Interviewer: How does a nanobody grip a helix and neighboring strands where hydrophobic side chains lie among charged ones? The target is the 50S ribosomal protein L7Ae-like protein from Bacillota.

Target sequence: MALERLRKASKKVAGQKQALRAIKNGEAKVVLIARDAERHVIEPVVKEGSERQVEVIEVDNMVSLGKACGIKVKAAVAAILEE

Starting nanobody: QVKLQESGGGLVQPGESLTLSCAVSVRTFNRYTMGWYRQAPGKQREMVASIRGDGSTNYLDSVKGRFTVSRDNTKNTVKLQMNSLKPEDTAIYYCNALLRVLGLSFQYWGQGTQVTVSS

Modelled complex:
Amino acid sequence: MALERLRKASKKVAGQKQALRAIKNGEAKVVLIARDAERHVIEPVVKEGSERQVEVIEVDNMVSLGKACGIKVKAAVAAILEE
Amino acid sequence: QVKLQESGGGLVQPGESLTLSCAVSVRTFNRYTMGWYRQAPGKQREMVASIRGDGSTNYLDSVKGRFTVSRDNTKNTVKLQMNSLKPEDTAIYYCNALLRVLGLSFQYWGQGTQVTVSS
Repeated sequence: MALERLRKASKKVAGQKQALRAIKNGEAKVVLIARDAERHVIEPVVKEGSERQVEVIEVDNMVSLGKACGIKVKAAVAAILEE
Repeated sequence: QVKLQESGGGLVQPGESLTLSCAVSVRTFNRYTMGWYRQAPGKQREMVASIRGDGSTNYLDSVKGRFTVSRDNTKNTVKLQMNSLKPEDTAIYYCNALLRVLGLSFQYWGQGTQVTVSS
């Protein structure tokens, strides 16, 4: 499951800005987006991920995504850099 | 970058067949709905055939029974088998990749390949 991959990842980031930077720098292996996130937040991430041939995986909600990142707040986007 | 490269166009006689092929440079090809569109001089571009990641297809009525779209998700290719070609099928044929994510749509187009059926 994608959330378990994120939970176990040795290097990961949470948030749109950090994920976009990781995609643009070629560091992102996988990007996760939450289905309940606002579309304007996820749109540039999906576009950049597609352009850079980075896998984009949907997860159920921002709360679960934030928990898998180990943060106290929900997250719309996360990226795995190292597993 | 997402790149689509069509091949297989050419000049044929009525009743003959052609196979168009499109190679697609994407990571998760099975998530894209692939399509073939055509545009004849002076006409609007129209969808000819589409095929979803699960293999389900849709066709323009005037090509049903003559054209067959297929995809190979391991080679990231989509093909259009065109049988019983008619002069009205003459057009530039374009490969299209559509990704829909949570209500957002992203489309990518090839450069096109000319199909000419002599009259």

Designer: At the start, its CDR3 loop lays hydrophobic side chains along the helix, while CDR1 reaches a strand. Numbering is sequential along each chain, not an antibody scheme. Each effect reflects how a prediction rates the interface, so structures and outcomes are computed, not measured.

Interviewer: With the starting nanobody as the reference, what do p.Leu99Lys and p.Leu104Val do?

Designer: In CDR3, Leu99 grazes target Val46 and Ser50, and Leu104 rests on target Arg39, Ile42 and Glu43. The mutant comes out behind in the prediction. Lys99 hydrogen-bonds to the target's Val56 backbone, but the pose shifts and Val104 trades target Ile42 for Val46, perhaps for lack of reach.

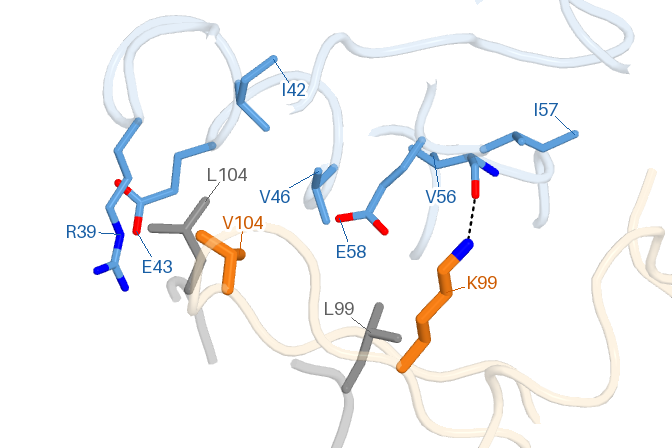
Edits p.Leu99Lys and p.Leu104Val near target Ile42 and Val56, with old side chains gray, new ones orange and target residues blue. Each close-up shows one of several predicted models, with close polar atoms joined by dashes; the description keeps to bonds found in a majority of the models.

Interviewer: What about p.Val101Ile with p.Gln107Pro?

Designer: Both are in CDR3, where Val101 touches target Val46 and Gln107 has no stable contact. The predicted effect is positive, making this the reference. Ile101 also reaches target Glu58, and binder Tyr108 engages target Ser50 and Glu51. Pro107 stays off the target. The extra carbon may improve packing, or proline may stiffen the loop.

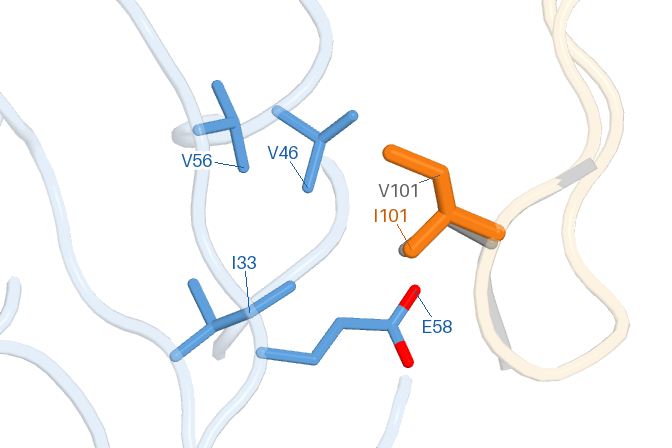
Edit p.Val101Ile beside target Val46 and Glu58.

Interviewer: And p.Leu99Thr with p.Ile101Leu?

Designer: Leu99 is peripheral, while Ile101 spans target Val46 and Glu58. The pair is computed to be strongly unfavorable. The pose moves, Thr99 loses contact, and Leu101 leaves target Val46 for Ile33 and Val56. Branching may matter as much as size.

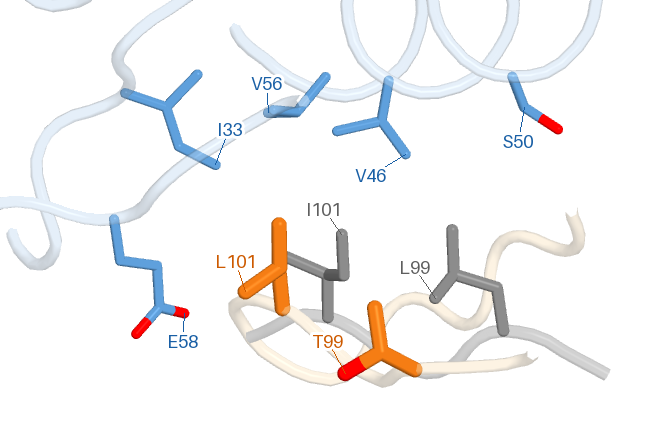
Edits p.Leu99Thr and p.Ile101Leu near target Ile33, Val46 and Val56.

Interviewer: How do p.Leu102Tyr and p.Tyr108Thr fare?

Designer: CDR3's Leu102 nestles against target Arg35, Arg39, Ile42 and Glu58, and Tyr108 hydrogen-bonds to target Ser50. The mutant falls far behind in the prediction. No reliable pose emerges, so contacts cannot explain why.

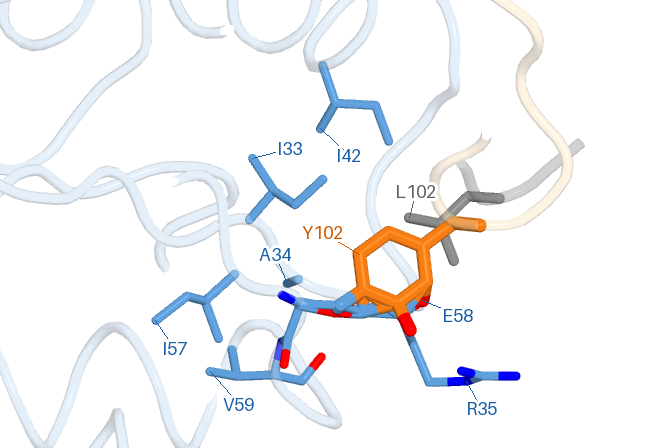
Edit p.Leu102Tyr near target Arg35, Ile42 and Glu58.

Interviewer: Suppose the edits are p.Leu104Gln and p.Tyr108His.

Designer: Leu104 covers target Arg39, Ile42 and Glu43, and Tyr108 meets target Ser50 and Glu51. The predicted effect is strongly negative, with the placement uncertain. An amide may suit that helical patch poorly, though histidine could be responsible.

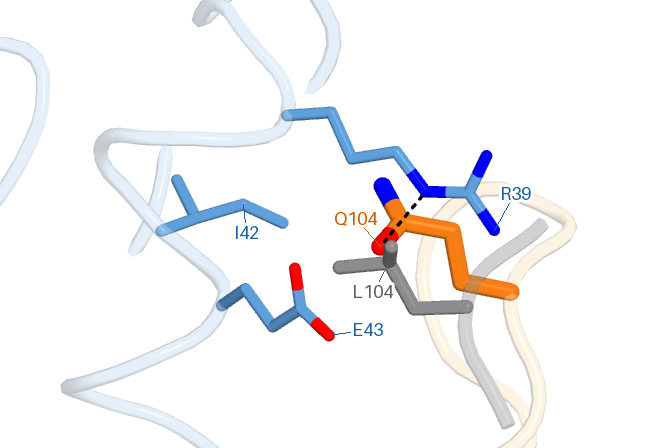
Edit p.Leu104Gln beside target Arg39, Ile42 and Glu43.

Interviewer: What happens with p.Leu99Met and p.Leu102Ile?

Designer: Leu99 brushes the helix, while Leu102 both packs against target Arg39 and hydrogen-bonds to it through the backbone. This is computed to be very unfavorable. The pose is unresolved, but hydrophobicity alone seems insufficient.

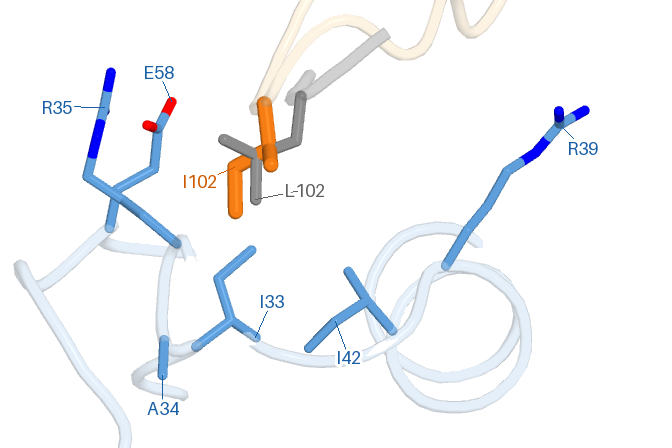
Edit p.Leu102Ile near target Arg35, Arg39 and Ile42.

Interviewer: How about p.Tyr32Phe with p.Leu104Tyr?

Designer: Tyr32 in CDR1 skims target Ser50, and Leu104 lies over target Ile42 and its neighbors. The prediction puts this mutant behind. In a shifted pose, Phe32 lacks stable contact, and Tyr104 hydrogen-bonds to target Arg39 but loses Ile42. The bond may not repay the lost packing.

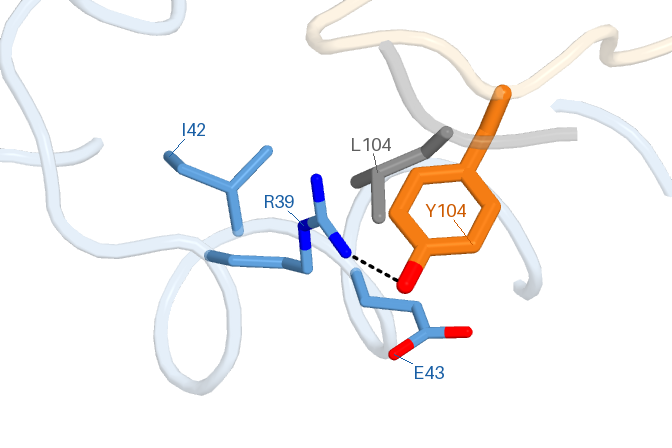
Edit p.Leu104Tyr beside target Arg39, Ile42 and Glu43.

Interviewer: And p.Thr28Ser with p.Tyr32Trp?

Designer: In CDR1, Thr28 has no lasting contact and Tyr32 only just reaches target Ser50. This mutant comes out far ahead in the prediction and becomes the reference. Ser28 grazes target Glu55, Trp32 and framework Val2 both press on target Ser50, and Tyr108 switches its hydrogen bond to target Glu51. The larger ring plausibly fills a gap, although the edits are not separated.

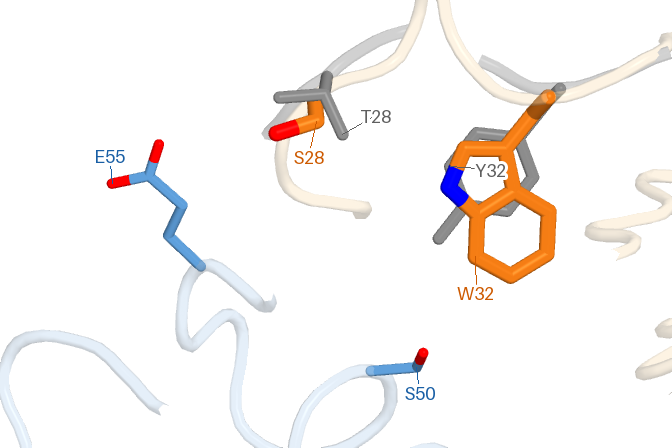
Edits p.Thr28Ser and p.Tyr32Trp near target Ser50 and Glu55.

Interviewer: What do p.Arg31Pro and p.Leu99Ile do?

Designer: CDR1's Arg31 forms a salt bridge with target Glu58 and a hydrogen bond to the target's Val56 backbone; Leu99 makes glancing contact. The predicted effect is sharply negative. Neither replacement holds the target, and Trp32 comes off target Ser50. Proline may distort CDR1, or isoleucine may unsettle CDR3.

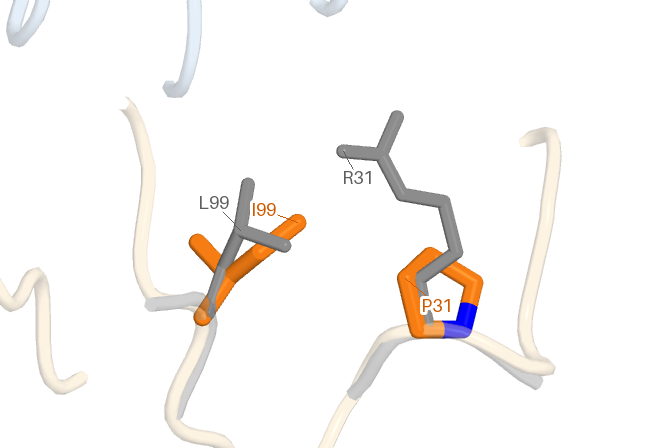
Edits p.Arg31Pro and p.Leu99Ile, with the old binder overlaid on the new pose and no target residue close enough to draw.

Interviewer: What about p.Leu99Gln with p.Leu102Tyr?

Designer: Leu99 skims target Val46 and Ser50, and Leu102 now contacts target Ile33, Arg35, Arg39 and Glu58. The mutant lands far behind in the prediction. Gln99 hydrogen-bonds to target Ser50, while Tyr102 moves to the strand and bonds to the target's Val56 backbone. Arg31 loses both its interactions. The ring may be too bulky for leucine's niche.

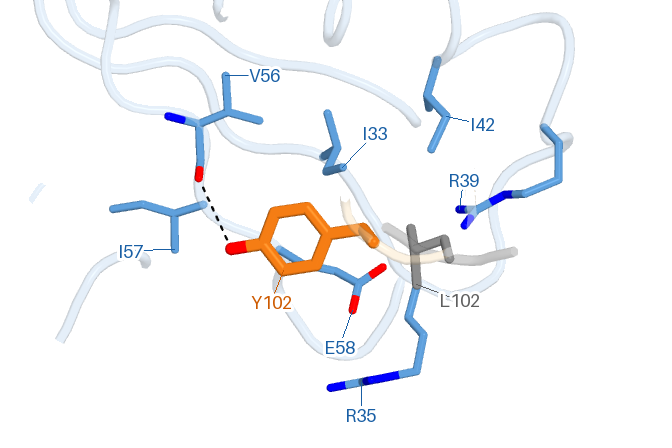
Edit p.Leu102Tyr near target Val56, Ile57 and Glu58.

Interviewer: And p.Val26Tyr with p.Tyr108Gln?

Designer: Val26 in CDR1 brushes target Gln53, and Tyr108 packs and hydrogen-bonds with target Glu51. The combination is computed to be highly unfavorable. Tyr26 grazes target Glu55, Gln108 moves to target Gln53 and Val54, and framework Gln1 loses its backbone bonds as the pose shifts. Tyr108 may help anchor this end.

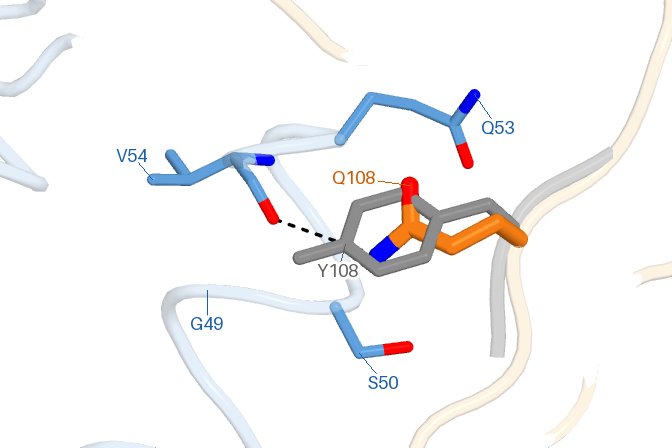
Edit p.Tyr108Gln near target Gln53 and Val54, with the old binder overlaid on the new pose.

Interviewer: How do p.Arg31Met and p.Arg52Ala compare?

Designer: Arg31 bonds to target Val56 and Glu58, while Arg52 in CDR2 has no regular contact. The predicted effect is neutral, so the reference stays. Neither new residue holds the target. The salt bridge seems dispensable, perhaps because water competes for it.

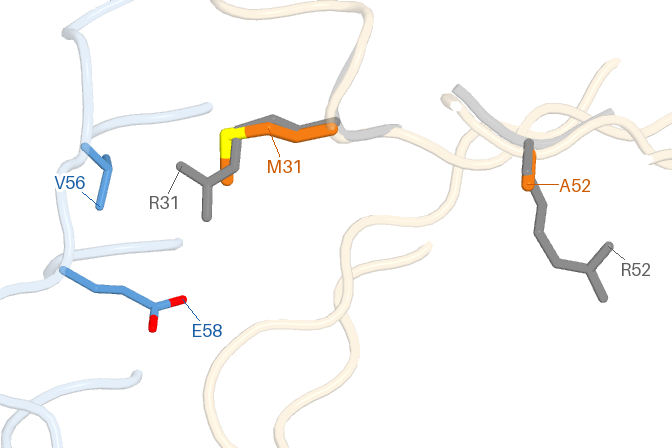
Edits p.Arg31Met and p.Arg52Ala, with target Val56 and Glu58.

Interviewer: What of p.Val26Gly with p.Leu102Ile?

Designer: Val26 lightly touches target Gln53, and Leu102 sits between helix and strands. The prediction leaves this mutant far behind, without a dependable pose. Ile102 has now accompanied two large losses, suggesting that branching near the backbone fits poorly.

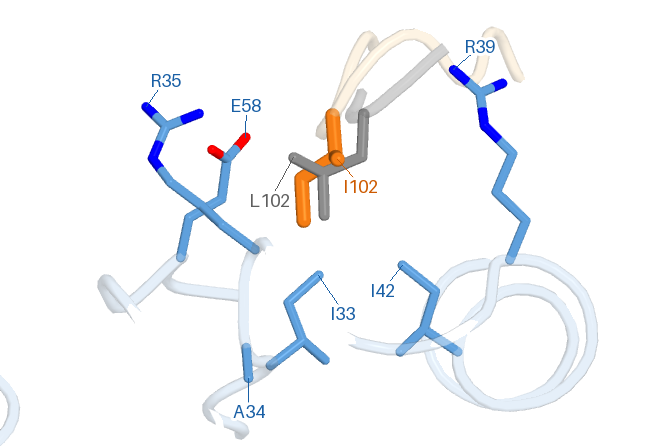
Edit p.Leu102Ile near target Ile33, Arg35 and Arg39.

Interviewer: And p.Ile101Tyr with p.Leu102Asp?

Designer: Ile101 contacts target Ile33, Val46 and Glu58, and Leu102 shares Ile33 and Glu58. The predicted effect is heavily negative. No trustworthy pose results, but a bulky ring and a carboxylate could each disrupt this packing.

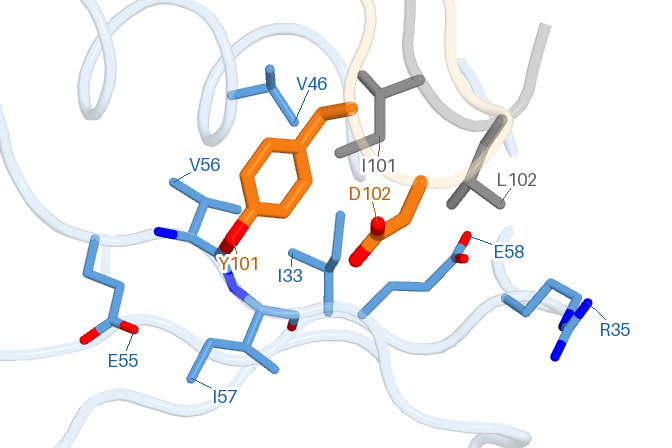
Edits p.Ile101Tyr and p.Leu102Asp near target Ile33, Val46 and Glu58.

Interviewer: What happens with p.Val26Leu and p.Ile101Arg?

Designer: Val26 skims target Gln53, and Ile101 covers target Ile33 and Val46 beside Glu58. The pair is computed to be very unfavorable, and the pose is uncertain. Burying a charge could cost more than pairing with glutamate returns.

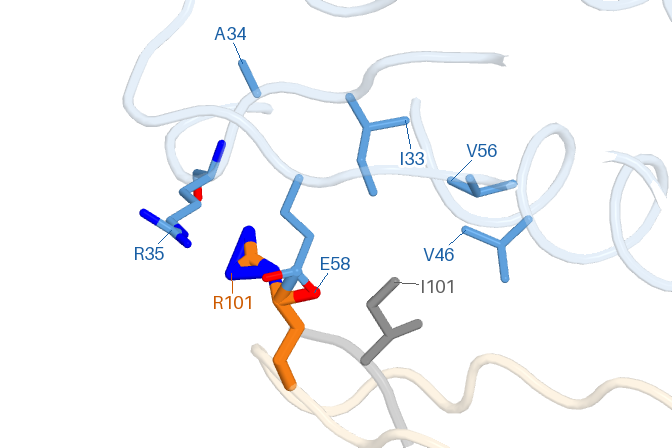
Edit p.Ile101Arg near target Ile33, Val46 and Glu58.

Interviewer: How about p.Arg31Met with p.Asn58Asp?

Designer: Arg31 pairs with target Glu58, whereas the binder's Asn58, in CDR2, has no stable contact. The mutant comes out about level in the prediction and is not kept. Met31 grazes target Val56, and Asp58 stays clear. The earlier loss with p.Arg31Pro therefore probably reflects proline or its partner edit, rather than the missing charge.

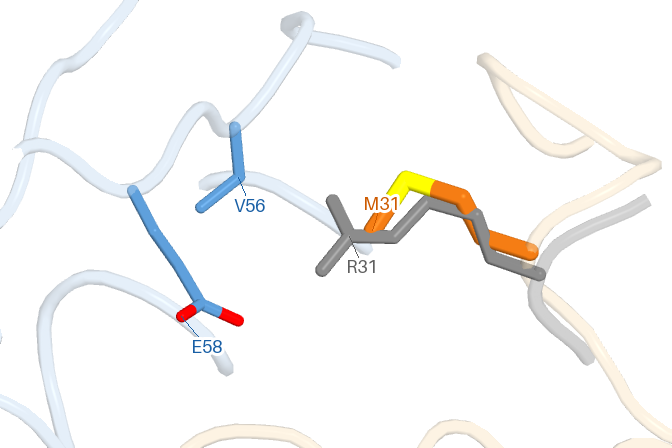
Edit p.Arg31Met beside target Val56 and Glu58.

Interviewer: And p.Arg27Lys with p.Leu104Ile?

Designer: Arg27 in CDR1 leans on target Gln53 and Val54, and Leu104 on target Arg39, Ile42 and Glu43. The predicted effect is strongly negative. Lys27 keeps only target Gln53, adding a backbone hydrogen bond, and Trp32 leaves target Ser50. Like valine and tyrosine, isoleucine at 104 misses target Ile42, which may contribute.

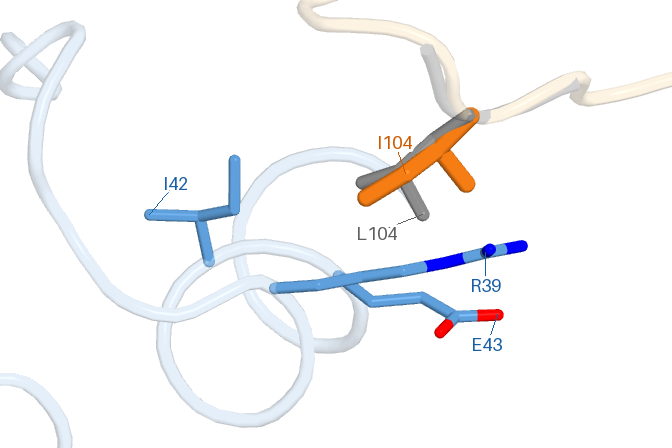
Edit p.Leu104Ile beside target Arg39, Ile42 and Glu43.

Interviewer: Which design is best overall?

Designer: The one carrying p.Thr28Ser, p.Tyr32Trp, p.Val101Ile and p.Gln107Pro. It comes out far ahead of the start in the prediction, with a confidently modelled interface.

Final sequence: QVKLQESGGGLVQPGESLTLSCAVSVRSFNRWTMGWYRQAPGKQREMVASIRGDGSTNYLDSVKGRFTVSRDNTKNTVKLQMNSLKPEDTAIYYCNALLRILGLSFPYWGQGTQVTVSS

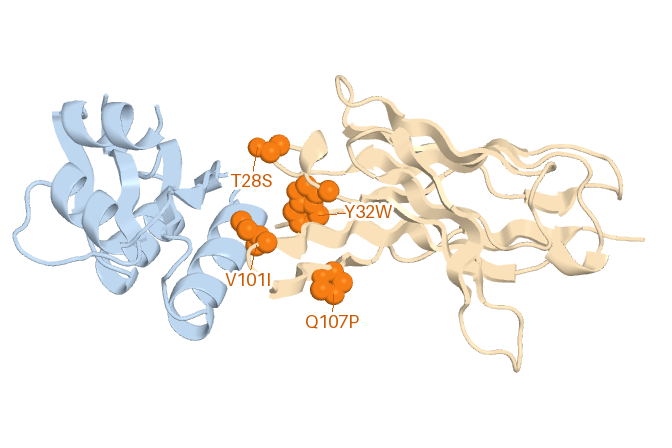
The final complex, with the target pale blue, the binder pale orange and side chains differing from the start as orange spheres.

Interviewer: What does this target want from a binder?

Designer: The predictions favor closely fitted hydrophobic residues in CDR3: Ile101 on target Ile33 and Val46, Leu102 between target Ile33, Arg35 and Arg39, and Leu104 reaching target Ile42. Binder Phe106, never varied, covers target Glu43, Val46 and Lys47. At the helix's end, they favor aromatics, with Trp32 on target Ser50 and Tyr108 on target Glu51, alongside backbone bonds from binder Gln1 and Ser25. Arg31's salt bridge appears optional.

They argue against charges, rings or altered branching at binder positions 101, 102 and 104, and against trading packing for a hydrogen bond. Leu99 also seems worth keeping, though its faint contacts do not explain why. Because every edit comes paired, each single-position preference remains an inference.